The target is the ancillary SecYEG translocon subunit from Plesiomonas: MESVDIYTTEEQQLDAFRQWWKDNGRAVIIGAVLGLGGLYGWRYWQSHQHNNYTAMSTQYEQVLTGLNTVADGSKAADSTQAQAVDKQAQAFIDAHPDTSYGVFTALELSKAQIEQGNYAAAAKQLEWALANTQDATLTPVITLRLARVQQQLGQSDNALATLDKITSAAWKPQALALRGDILLSKHDLAGAKAAYTQAMTDGANPTLQGMLQMKLNDLSN

The starting design is a 67-residue minibinder: HDPLADWMAVLSRAEELASRIVDGDADDDDREQLRIALRELQAIYQEMKRKYGPPGARMLVRLQEDT

Predicted starting complex, target first:
Amino acid sequence: MESVDIYTTEEQQLDAFRQWWKDNGRAVIIGAVLGLGGLYGWRYWQSHQHNNYTAMSTQYEQVLTGLNTVADGSKAADSTQAQAVDKQAQAFIDAHPDTSYGVFTALELSKAQIEQGNYAAAAKQLEWALANTQDATLTPVITLRLARVQQQLGQSDNALATLDKITSAAWKPQALALRGDILLSKHDLAGAKAAYTQAMTDGANPTLQGMLQMKLNDLSN
Amino acid sequence: HDPLADWMAVLSRAEELASRIVDGDADDDDREQLRIALRELQAIYQEMKRKYGPPGARMLVRLQEDT
């Protein structure tokens, strides 16, 4: 009966939604938390925080918007606009070297540079960010990104040394996962397996455990 | 205390619990645990906003997701 195929079953619609959820669910949760908290916090925050905005935080938002527009619209932005946005970001960093906003801008610029394929420039921005922050929350994340960029530059030994600087128990599983990736790129299968296994043993969260299991399965073939 | 690491762990748990709901495998405890996890995520995000400002907190969440 043609009508059975045309009148898509609820099972087909549910299966399509389940697949979409597998691809998008993490972003939906993040958006809901930021959006709902942002909606109510935004209304309350605007009424109580409006007089506390500084020119520096406004300038940061403008720089961030520019960087994100160029990154998202790569087919729409020309090389002149991309250079102007990157130059504006660098000027903000140079003007605010001892502030969290300077460090945040350096991190956003490094992301844009990675998306442009300019890993050497990104590494320099990340090294600058590490030198200009003492924040225990930021340091491990910046270190992990630097190691990924060093791997992309073919500097595997430098990347391994960079990862060894991560001492936080909370970030060790992520560091071990990346260590396994680097060792695999050096054709050290036994080392890669050991690093992935240790990351799972050391309390990798469920998302990372799923990824690590897939990586270990691939090595067993 | 590392609020970004806490964000990462709680987000992963919330994702797992929400997936059980989507798959039809969730019970009432799973739904309650998801509500708790979402409240925790919101509390951690407010902590990051207090420490880094709203733009900084948004940047940190993006930074973790790109790592």
């Amino acid at each position: 009966m043609e009508s059975v195929d045309i009148y898509t079953t609820e099972e087909q619609q549910l299966d399509a939604f389940r697949q979409w959820w597998k691809d998008n669910g993490r972003a939906v949760i993040i958006g809901a938390v930021l959006g709902l908290g942002g909606l109510y916090g935004w209304r309350y925050w605007q009424s109580h925080q409006h007089n506390n905005y500084t020119a520096m935080s406004t300038q940061y938002e403008q720089v961030l918007t520019g960087l994100n527009t160029v990154a998202d619209g790569s087919k729409a932005a020309d090389s002149t606009q991309a250079q102007a946005v990157d130059k504006q970001a660098q000027a903000f960093i140079d003007a605010h070297p001892d502030t969290s906003y300077g460090v945040f801008t350096a991190l956003e610029l490094s992301k844009a540079q990675i998306e442009q394929g300019n890993y050497a420039a990104a590494a320099k921005q990340l090294e600058w960010a590490l030198a200009n922050t003492q924040d225990a929350t930021l340091t491990p994340v910046i270190t992990l990104r630097l190691a990924r960029v060093q791997q992309q530059l073919g500097q595997s030994d430098n990347a391994l040394a960079t990862l060894d600087k991560i001492t936080s128990a909370a970030w060790k599983p992520q560091a071990l996962a990346l260590r396994g990736d680097i060792l695999l790129s050096k054709h050290d299968l036994a080392g890669a397996k050991a690093a992935y296994t240790q990351a799972m043993t050391d309390g990798a969260n469920p998302t990372l455990q799923g990824m690590l299991q897939m990586k270990l399965n691939d090595l067993s073939n | 205390h590392d609020p970004l690491a806490d964000w990462m762990a709680v987000l992963s748990r919330a994702e797992e619990l929400a997936s059980r709901i989507v798959d039809g495998d969730a019970d009432d405890d799973d739904r309650e645990q998801l509500r708790i996890a979402l409240r925790e995520l919101q509390a951690i995000y407010q902590e990051m906003k207090r420490k880094y400002g709203p733009p900084g907190a948004r940047m940190l969440v993006r930074l973790q997701e790109d790592t």

Every structure and binding outcome here is a prediction from a modelled interface, not a measurement.

Our first step makes two substitutions in the binder, M8H and K51Q. M8, in helix 1, rests against the target's W171 and Q174, while K51, in helix 2, forms a salt bridge with its D135. The predicted outcome for engagement is a loss. H8 keeps only W171 and the bridge to D135 goes, which may outweigh a new one from binder R62 to target E108. A variant replaces the parent, our best design so far, only if it improves on it.

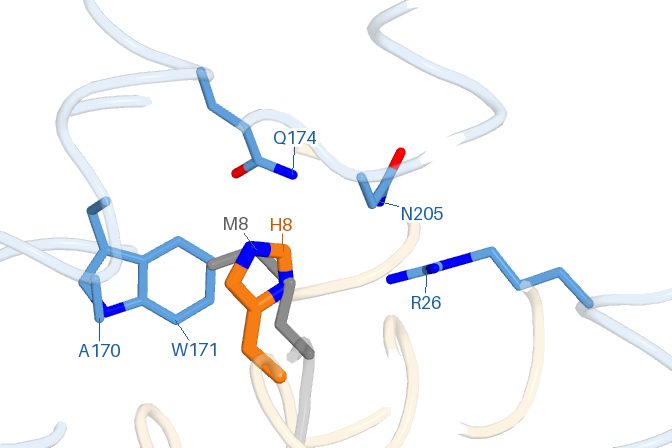
M8H near target W171 and Q174, with the old side chain gray, the new one orange and target residues blue. Here and below, any dashes link polar atoms that lie close in one sampled model; the description keeps to bonds found in a majority of the models.

Next come Y52Q and L63A. Y52 lies against target F104 and hydrogen-bonds to D135; L63, in helix 3, touches target V141 and R145. The pair makes for a far worse predicted binder. The variant cannot be placed reliably, so we can only infer that removing bulky side chains costs important packing.

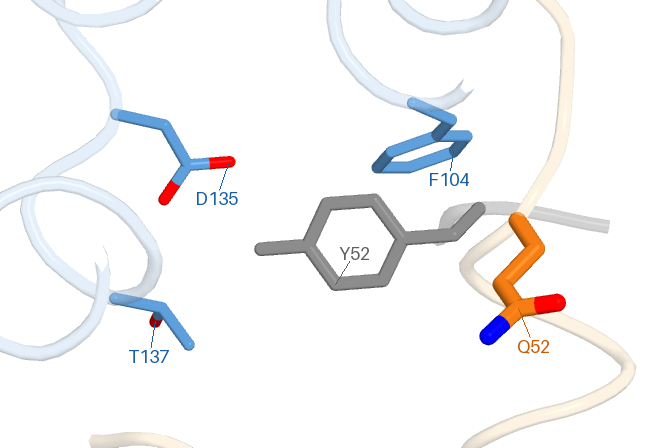
Y52Q laid onto the parent's pose, beside target F104, D135 and T137.

Now take Q64Y, at a helix 3 glutamine that only grazes target R26, W171 and Q174. Against the parent, it is predicted to leave binding about the same. The tyrosine settles against W171, apparently for no net benefit.

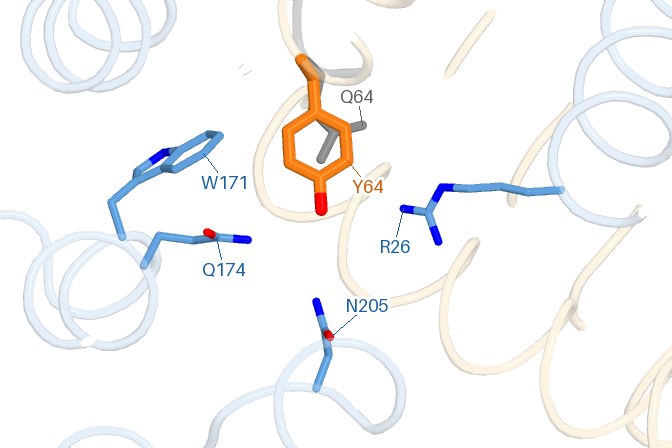
Q64Y among target R26, W171, Q174 and N205.

Q64S replaces the same glutamine. If the binder takes it on, engagement is expected to be enhanced, so this becomes the parent. Serine makes no lasting contact itself; elsewhere, binder R62 bridges to target E108, and binder L60 eases off target L138. Perhaps a small residue lets the helix seat better.

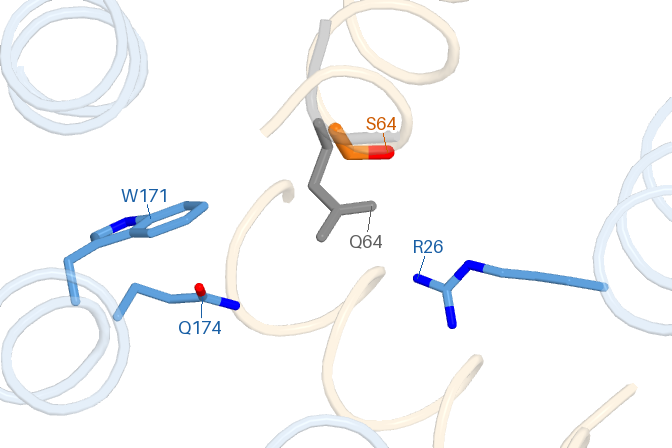
Q64S near target R26, W171 and Q174.

We turn to E15D with L60K. E15, in helix 1, forms a salt bridge with target R26, and L60 now just brushes target L138. The computed outcome is a large loss. No dependable bound structure emerges, but a shortened acid or a charge beside a hydrophobic patch could be responsible.

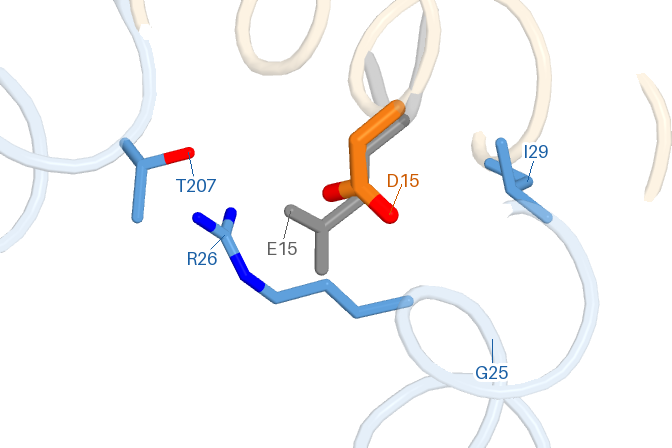
E15D laid onto the parent's pose, near target R26 and I29.

Further along helix 1 are S19A and V22D. S19 hydrogen-bonds to target W21, and V22 nestles against target F17, R18 and W21. In the model, they make for an essentially unchanged binder. The hydrogen bond and the F17 contact go, but D22 stays against W21 and R18, whose positive charge may accommodate it.

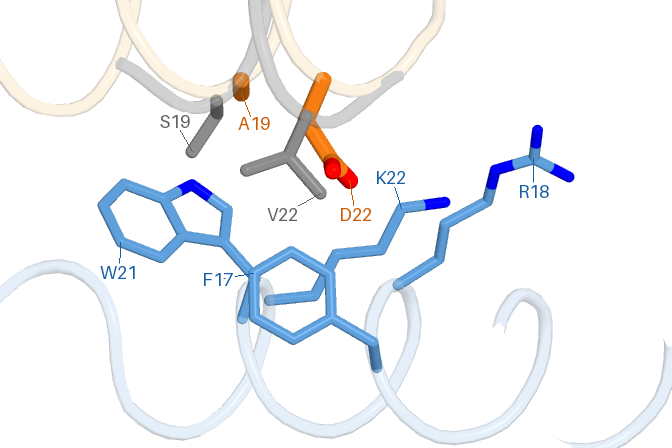
S19A and V22D beside target F17, R18 and W21.

The next step pairs P3L with K49I. P3, at the start of helix 1, touches target T137, and K49 hydrogen-bonds to the backbone of target G37. They are predicted to leave the binder better than its parent, and both carry forward. Binder L3 and H1 gain backbone hydrogen bonds to T137, and I49 and Q46 lie against target G41 and G37, though binder S12 loses its contacts. Glycines leave a helix face open, which plausibly suits isoleucine, but either substitution could supply the gain.

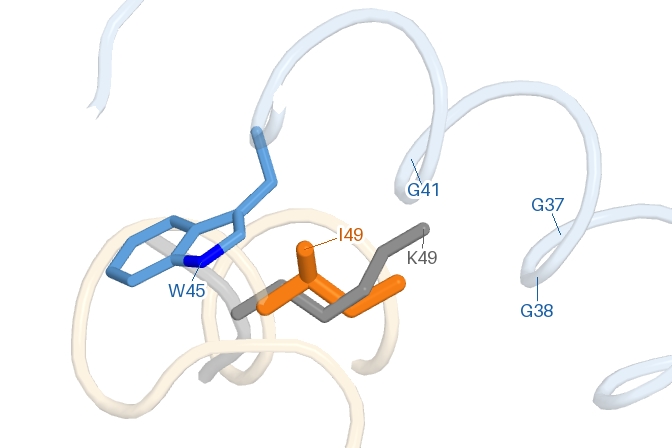
K49I beside target G37, G38, G41 and W45.

Consider L4Y with S19T. L4 sits against target V141 and W171, while S19 now only skims target W21. With these, engagement is expected to be severely impaired. Y4 keeps both partners and T19 hydrogen-bonds to W21, so the direct contacts don't explain it. The larger ring may displace the binder's N-terminus, which loses its bonds to target T137.

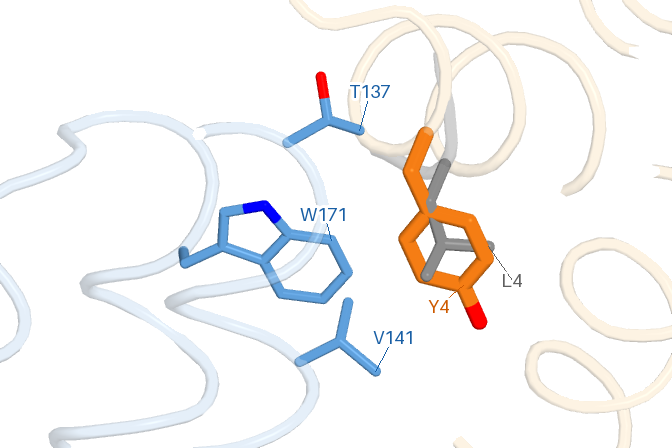
L4Y among target T137, V141 and W171.

Then we have H1M and Q46E. H1 makes a backbone hydrogen bond with target T137, and Q46 bonds to the backbone of target G37. The predicted outcome is no real change. Both bonds go, but E46 meets target Y40 and binder S12 regains target N205 and T207, perhaps an even trade.

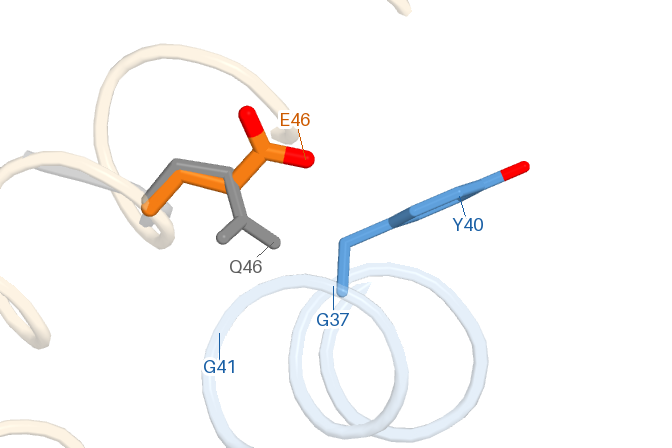
Q46E near target G37, Y40 and G41.

E15D returns, now with Q42I. E15 pairs with target R26, while Q42, in helix 2, touches target V33 and bonds to its backbone. Together they make for much the same predicted binder. D15 loses the salt bridge, and I42 covers target V33 and L36. That points to L60K in the earlier large loss, unless isoleucine is masking a cost here.

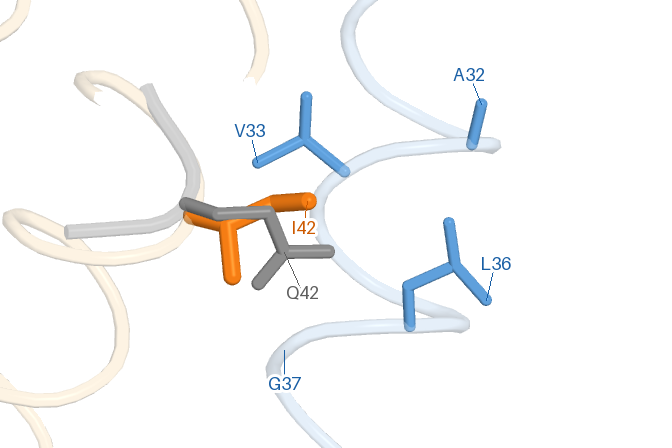
Q42I beside target V33, L36 and G37.

S19N and Q42V revisit the serine near target W21 and the glutamine on target V33. Against the parent, they are predicted to give a better binder, and we keep both. N19 hydrogen-bonds to W21, while V42 holds V33 without a polar side chain. Valine plausibly suits that greasy surface, though we cannot divide the credit.

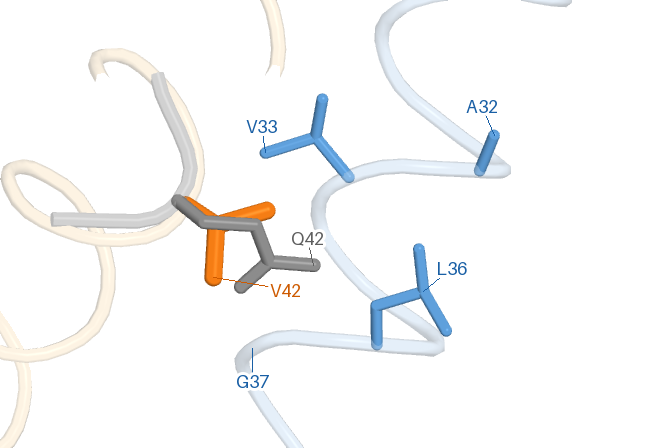
Q42V beside target A32, V33 and L36.

D66E lengthens a helix 3 acid that bridges to target K111 and R145, close to the like charge of target E108. If the binder takes this on, modelled engagement will likely be preserved. E66 keeps both bridges and the same acidic neighbor, so charge seems to matter more than length.

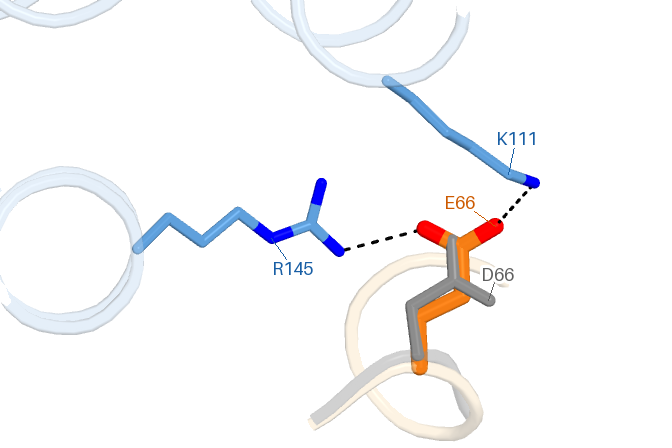
D66E with target K111 and R145.

E15A and E65R replace two binder acids that both bridge to target R26. The computed outcome for engagement is a loss. Both bridges vanish and the new side chains scarcely reach the target, suggesting that R26 needs at least one acidic partner.

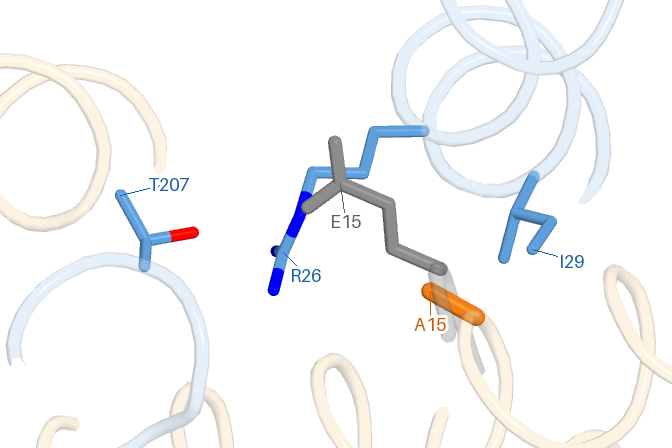
E15A near target R26, I29 and T207.

Now for N19L with G56N. N19 hydrogen-bonds to target W21, and G56, in helix 3, lies at the edge of target Y101 and F104. These make for a far worse binder in the model. L19 shifts to target K22, N56 meets target Y60 and F104, and binder Y52 loses target S100 and Y101. A side chain at 56 may crowd this corner, though the lost W21 bond could contribute.

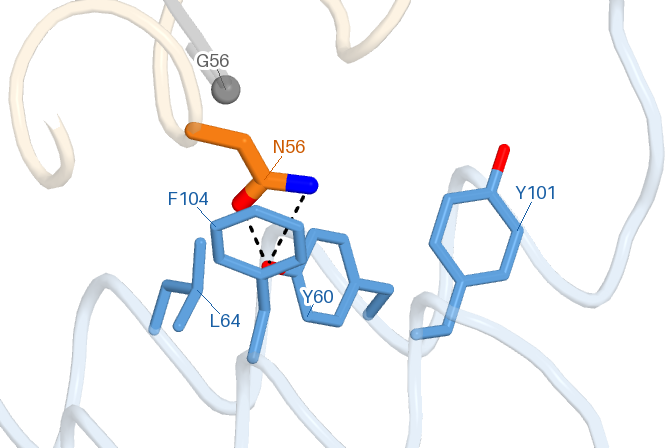
G56N among target Y60, Y101 and F104.

Back in helix 1, we try L4M and W7F. L4 contacts target V141 and W171, and W7 covers target V33 and L34. The pair is predicted to leave the binder poorer than its parent. M4 keeps its partners and adds target T137, while binder H1 loses its bond there. F7 hardly reaches V33, so the smaller ring is a plausible cause.

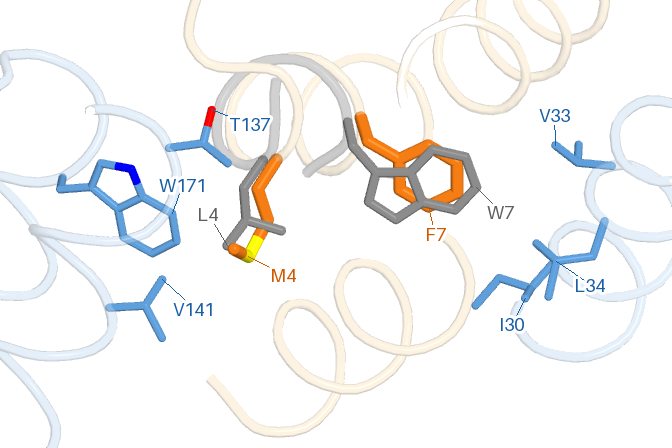
L4M and W7F with target V33, L34, V141 and W171.

L41Y enlarges a helix 2 leucine that rests on target V33. With it, engagement is expected to be impaired. Y41 adds target I29, but binder E65 loses its bridge to target R26, and binder L4 leaves target V141. The ring may nudge the binder out of position.

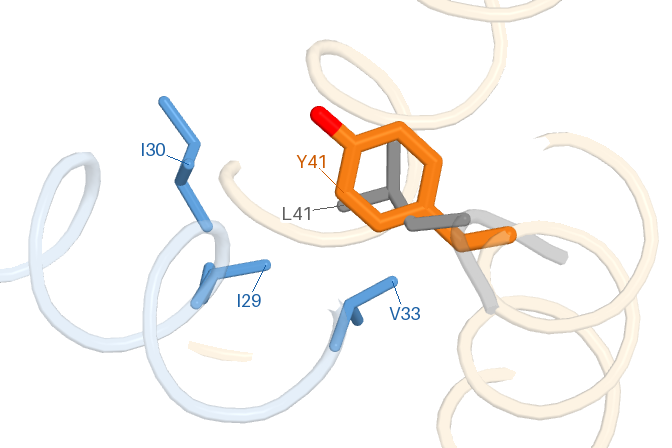
L41Y beside target I29, I30 and V33.

The best design overall carries P3L, S19N, Q42V, K49I and Q64S, and is predicted to bind far better than the start: HDLLADWMAVLSRAEELANRIVDGDADDDDREQLRIALRELVAIYQEMIRKYGPPGARMLVRLSEDT

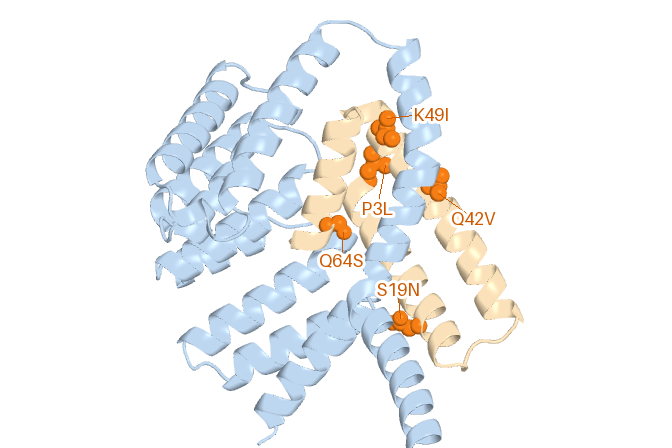
The final complex, with the target pale blue, the binder pale orange and the substituted side chains as orange spheres.

So what does this target want? The predictions favor hydrophobic cover along its helix from I29 to G41, supplied by binder W7, L11, L41, V42, Y45 and I49. They favor binder L4 and M8 against target W171, and binder Y52, M59 and L63 around target F104 and L107. Charges should be complementary: binder acids at 15 and 65 for target R26, either acid at 66 for target K111 and R145, and K51 for target D135. A small serine is favored at binder position 64, and L3 and N19 appear helpful as parts of pairs.

The predictions argue against tyrosine at binder position 41 and against stripping both acids from around target R26. Less certainly, since these came in pairs, they disfavor tyrosine at 4, a smaller ring at 7, asparagine at 56, lysine at 60, and trimming 52 and 63. An added contact appears to help only when it is worth more than those it disturbs.